The target is the sulfurtransferase complex subunit TusB from Alteromonas.

Target sequence: MLINITQAKLDTRQKTLITAALLHNATTSIVFSGDGAYAHVVEQAFLAECVSKSNAESVLHVHVIKEDATARGVTLSQAVNPLDYQGFAALTSTFNQMVTF

Starting nanobody, numbered sequentially along its chain: EVQLAESGGGLVEPGGSLRLSCAASGRTSSIIKTGWGRQAPGKQRELVATINSDGSIYYVDSVKGRFTISRDNAKNTVYLQMNSLKPEDTAVYYCNAYYLEKPWNTDVSWGQGTQVTVSS

All structures and binding effects here are computed rather than measured, and may not hold in an experiment.

With the edit V108M, in the binder's CDR3 loop, the variant is predicted to roughly match the starting design, our baseline. The valine rests against target V59, whereas the longer methionine only grazes it. Nearby, binder Y98 trades its contacts with target E57 for others with S54 and A56, and binder K33 also comes to lie against A56. These gains and losses may cancel, and the baseline stands.

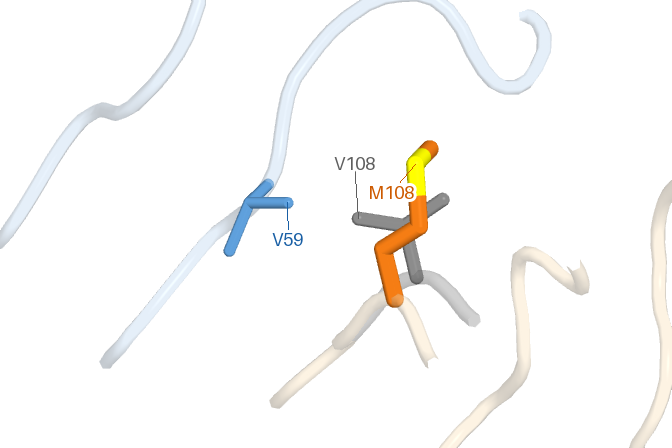
V108M beside target V59, with the old side chain in gray, the new one in orange and the target in blue. Here and below, any dashes link polar atoms that lie close in one sampled model; the text follows the consensus of the predictions, so the two can differ.

Assuming the binder acquires P103I, also in CDR3, the complex is expected to be far less stable. The proline lies against target A79, but with isoleucine the binder has no reliable placement. Proline's ring restrains the backbone, while isoleucine branches right next to it and prefers different geometry, so the edit may distort the loop. P103 stays.

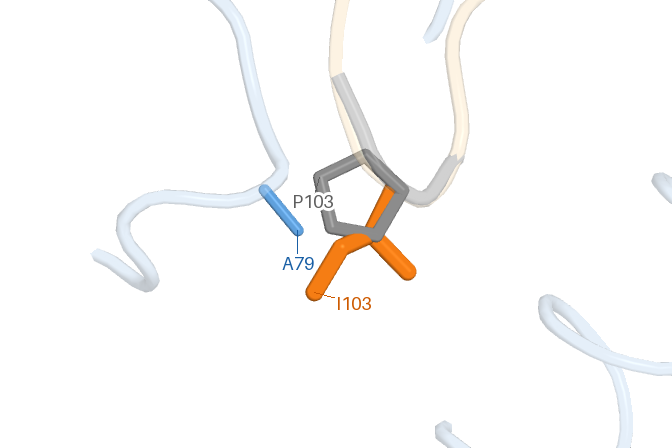
P103I beside target A79.

For P103R together with D107I, predicted binding deteriorates sharply relative to the baseline. Before the edits, the proline touches target A79 and the aspartate, further along CDR3, only skims target V59. Afterward the binding arrangement is uncertain. The pair removes a backbone restraint and makes the loop more positive, and either change could matter. Neither edit is kept.

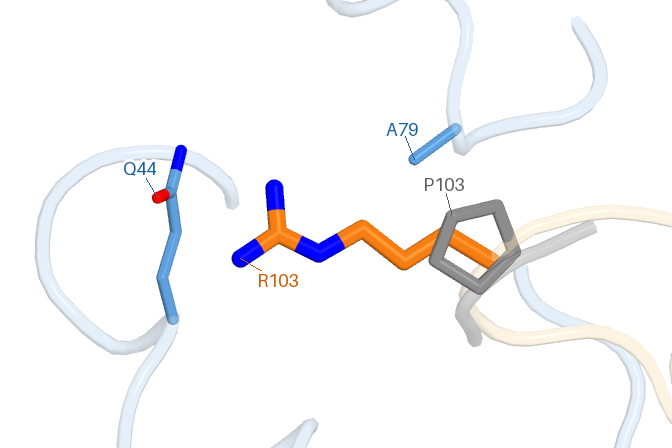
P103R with target Q44 and A79.

Computationally, the binder carrying W104S compares very unfavorably with the baseline. This CDR3 tryptophan spreads across target Q44, L47 and V51 on a helix, V62 on a strand, and S77, A79 and V80. The serine variant yields no trustworthy complex, probably because a small polar side chain cannot cover such a broad, largely hydrophobic patch. The edit is dropped.

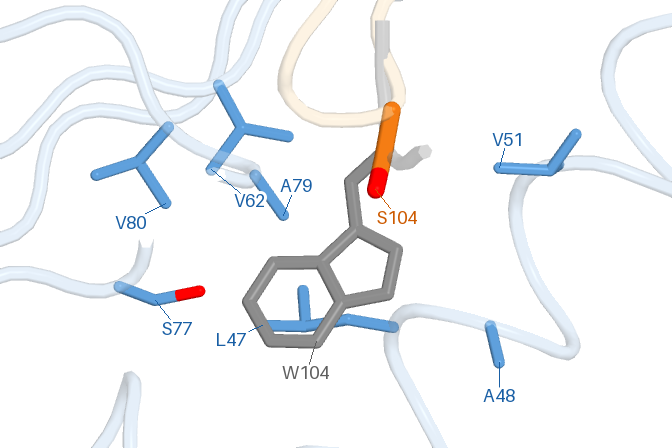
W104S, laid onto the baseline's pose, among target L47, A48, V51, V62, S77, A79 and V80.

Put simply, P103V is predicted to make the binder stick less tightly, though the loss is smaller than with isoleucine. The complex is too uncertain to show whether the contact with target A79 survives. Valine also branches at its beta carbon, which supports the idea that this shape suits the loop poorly. The proline remains.

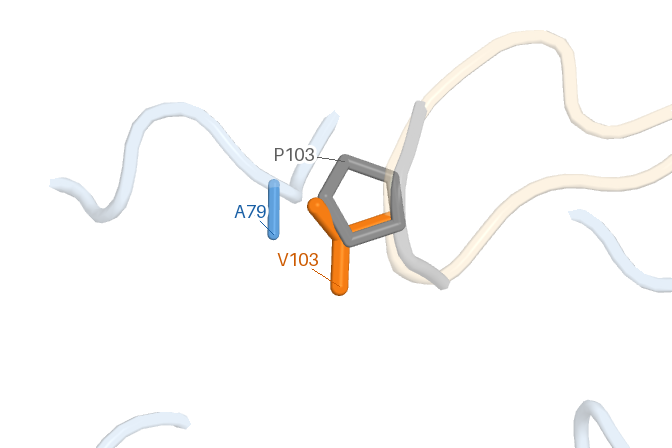
P103V next to target A79.

With N105R, modelled binding falls far below the baseline. This CDR3 asparagine lies against target H61 and hydrogen bonds to N81 and to the backbone of V62 and A79. Its short amide can both donate and accept hydrogen bonds, whereas arginine's long, charged side chain only donates, so it probably cannot take over the same role. No dependable placement emerges, and the edit is set aside.

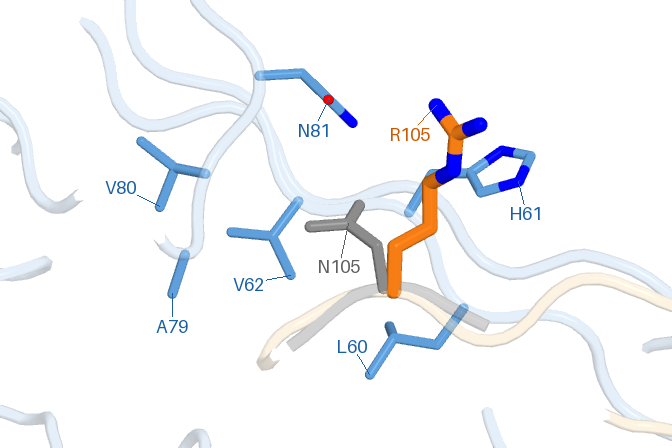
N105R, superimposed on the baseline's pose, with target L60, H61, V62, A79, V80 and N81.

If K33F and T106I go ahead, the baseline is predicted to remain much the better binder. K33, in CDR1, hydrogen bonds to the backbone of target N55 and A56, which a phenyl ring cannot do. T106, in CDR3, hydrogen bonds to target L60 and H61, largely through its own backbone, and a bulkier isoleucine might disturb that close approach to the strand. The variant's contacts are unresolved and the two effects cannot be separated. Both edits are dropped.

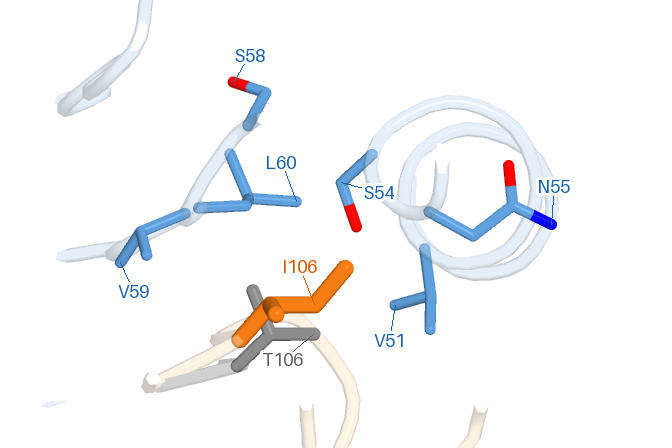
T106I, laid onto the baseline's pose, near target V51, S54, N55, S58, V59 and L60.

Assuming the binder acquires V108A, the complex is expected to be more stable. The side chain exchanges its contact with target V59 for one with A56. Binder K33 shifts its hydrogen bonding from the backbone of target A56 to that of S52 and S54, the binder's framework residue L47 meets target N55, and binder Y98 releases target E57. A smaller side chain may let this target loop settle more comfortably against the nanobody. This variant becomes the baseline.

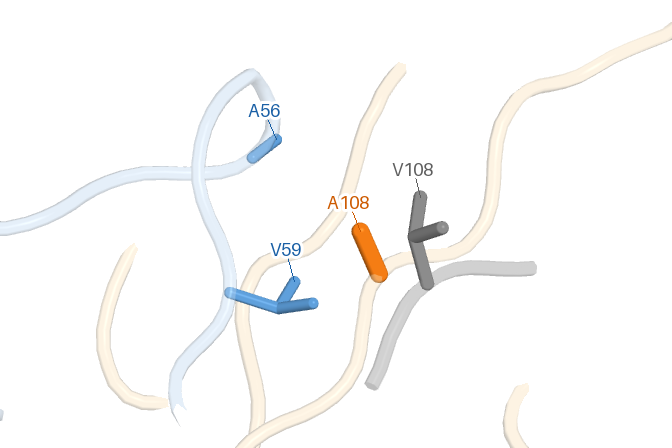
V108A with target A56 and V59.

For L100F with W104R, both in CDR3, predicted binding deteriorates greatly. L100 only brushes target V51, while W104 covers the patch around target L47, A48, V62 and V80 and makes a backbone hydrogen bond with A79. The variant cannot be placed with confidence. Burying arginine's charge there is probably costly, although the larger residue at 100 may also contribute. Neither edit carries forward.

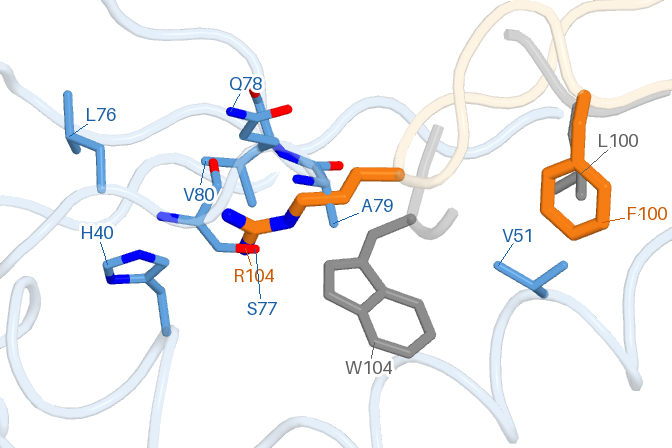
W104R and L100F, superimposed on the baseline's pose, with target H40, V51 and L76 through V80.

Computationally, the binder carrying W104F and A108L compares unfavorably with the baseline. Phenylalanine keeps the tryptophan's partners and adds target V51, and leucine still touches target A56. Elsewhere, binder Y98 gains hydrogen bonds to target S54 and S58, and binder K102 meets target V80. However, the contacts that binder K33 and L47 gained with V108A disappear. Restoring bulk at 108 may undo that fit, but this pair does not isolate the cause. The baseline is unchanged.

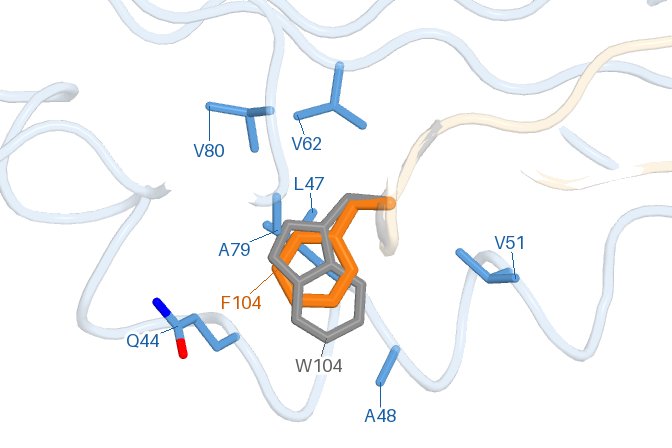
W104F among target Q44, L47, A48, V51, V62, A79 and V80.

Together, N105Y and A108M are predicted to make the binder stick far less tightly. Tyrosine puts a large ring where asparagine hydrogen bonds to target V62, A79 and N81, and methionine lengthens the side chain beside target A56. Their new contacts cannot be established. Since methionine at 108 is about as good as valine in the starting design, suspicion falls more on the tyrosine, without proof. Both are discarded.

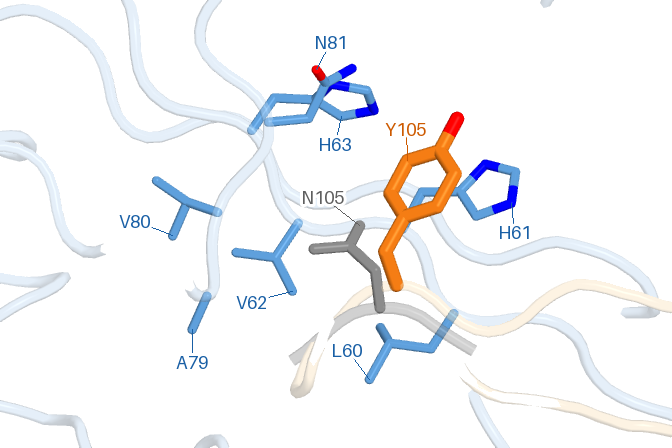
N105Y with target L60 through H63 and A79 through N81.

With K33E and A108W, modelled binding drops steeply from the baseline. Lysine donates hydrogen bonds to the backbone of target S52 and S54, which negatively charged glutamate cannot do. Tryptophan, meanwhile, may crowd the spot where alanine meets target A56. Either could explain why no convincing complex forms, and neither is kept.

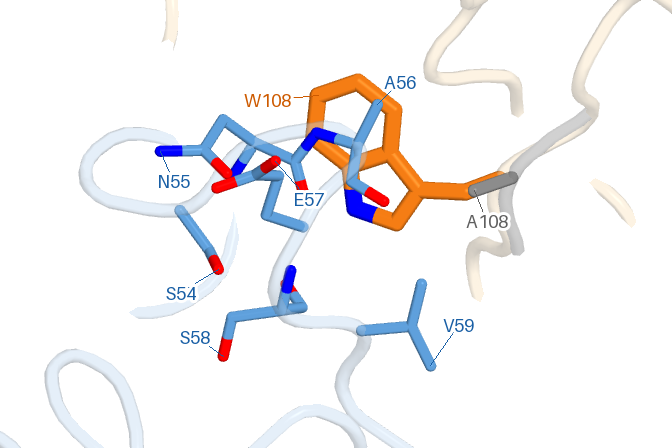
A108W, laid onto the baseline's pose, beside target S54 through V59.

If Y98R goes ahead, the baseline is expected to be by far the better binder. The tyrosine, early in CDR3, now lies against target S54, N55, A56 and V59 and hydrogen bonds to the backbone of V51. With arginine, the binder's position is in doubt. A flexible, positive side chain may be a poor match for this uncharged surface, and the edit is dropped.

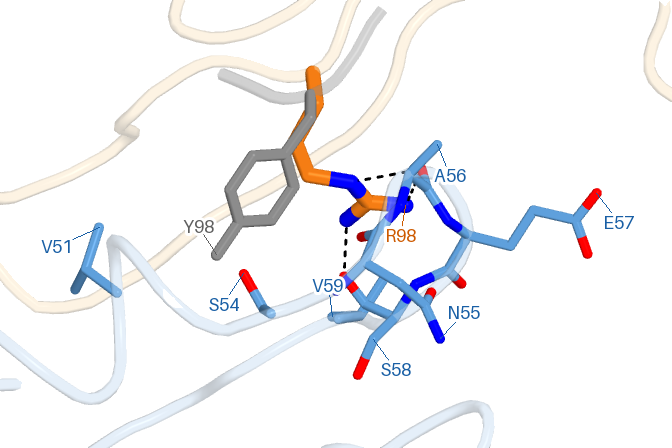
Y98R with target V51 and S54 through V59.

For K33T with D107P, predicted binding deteriorates severely, leaving no reliable picture of the interface. Threonine is probably too short to reach the backbone of target S52 and S54 as lysine does. D107 has only a glancing contact with target V59, but proline could bend the loop just where binder T106 pairs with the target strand. The responsibility cannot be divided, and the baseline stands.

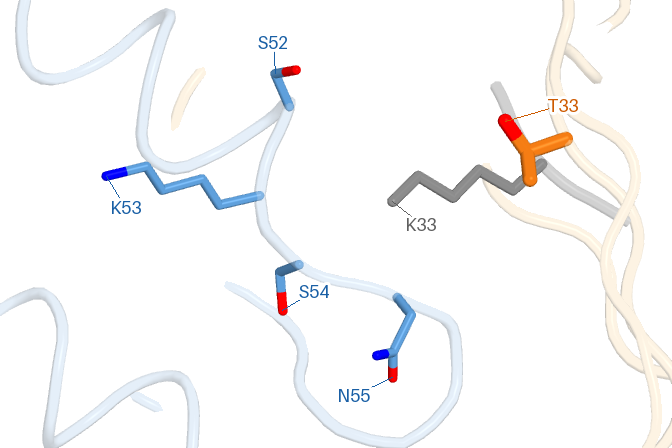
K33T, superimposed on the baseline's pose, near target S52, K53, S54 and N55.

Computationally, the binder carrying P103Q binds comparably to the baseline. Glutamine touches target A79 just as proline does, so the ring appears dispensable, at least in this baseline. Unlike valine and isoleucine, glutamine has no branch at its beta carbon, which may be why it is tolerated. Arginine also lacks that branch, but it is charged and appears only alongside D107I. With no clear gain, P103 stays.

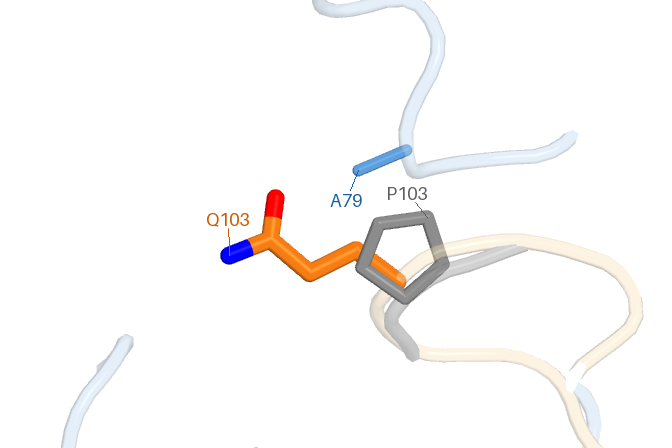
P103Q beside target A79.

Put simply, W104F with N105H is predicted to make the binder stick more tightly. Phenylalanine covers the same target residues as tryptophan, and its backbone now hydrogen bonds to that of V62 as well as A79. Histidine gives up asparagine's bonds to the backbone of those residues, but stays against target H61, keeps the hydrogen bond to N81 and now also nestles against it. The two rings may fit well side by side, though neither is tested alone. Both join V108A in the baseline.

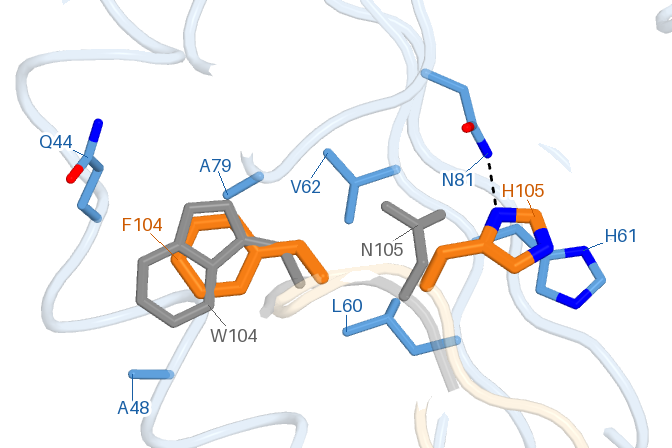
W104F and N105H with target Q44, A48, L60, H61, V62, A79 and N81.

With Y98L and D107E, modelled binding improves over the baseline. Leucine stays against target S54 and N55 but loses tyrosine's contacts with V51, A56 and V59. The aspartate at 107 hydrogen bonds to target H61 in this baseline, and the longer glutamate keeps that bond while also lying against the histidine. Elsewhere, binder framework residue R45 gains a salt bridge with target E57, and binder T106 moves from target V51 to S54, where it adds a hydrogen bond. Binder K102 and H105 each lose some contact with target N81. The new polar contacts may outweigh the losses, but neither edit can be credited alone. Both are kept.

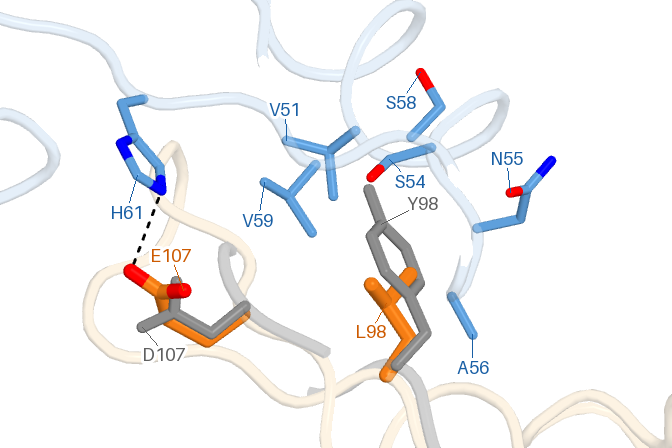
Y98L and D107E with target V51, S54, N55, A56, S58, V59 and H61.

The best design overall carries Y98L, W104F, N105H, D107E and V108A, and is predicted to bind far better than the start, with a confidently modelled interface.

Final sequence: EVQLAESGGGLVEPGGSLRLSCAASGRTSSIIKTGWGRQAPGKQRELVATINSDGSIYYVDSVKGRFTISRDNAKNTVYLQMNSLKPEDTAVYYCNALYLEKPFHTEASWGQGTQVTVSS

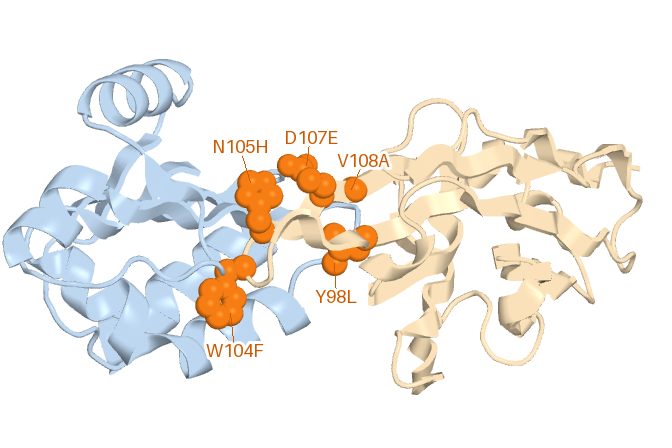
The whole final complex, with the target in pale blue, the binder in pale orange and the side chains that differ from the start as orange spheres.

Against TusB, the predictions favor a binder whose CDR3 carries most of the interface. An aromatic residue at 104, phenylalanine or tryptophan, covers the patch around target L47, A48, V62, A79 and V80. A compact hydrogen-bonding residue at 105, histidine or asparagine, sits by target H61 and N81. Binder T106 pairs with the backbone of target L60, an acidic residue at 107 reaches target H61, and proline or glutamine suits 103. Facing the target stretch from S52 to E57, the favored residues are alanine at 108, an uncharged leucine or tyrosine at 98 and lysine at 33, supported by the binder's N96 and its framework residues R45, L47 and W110.

The predictions argue against valine or isoleucine at binder position 103, serine at 104, and arginine at 98 or 105. They also caution against a charge at 104, a large ring at 105, renewed bulk at 108, isoleucine at 106 or 107, proline at 107 and replacing K33, though these warnings rest on paired edits and are less certain.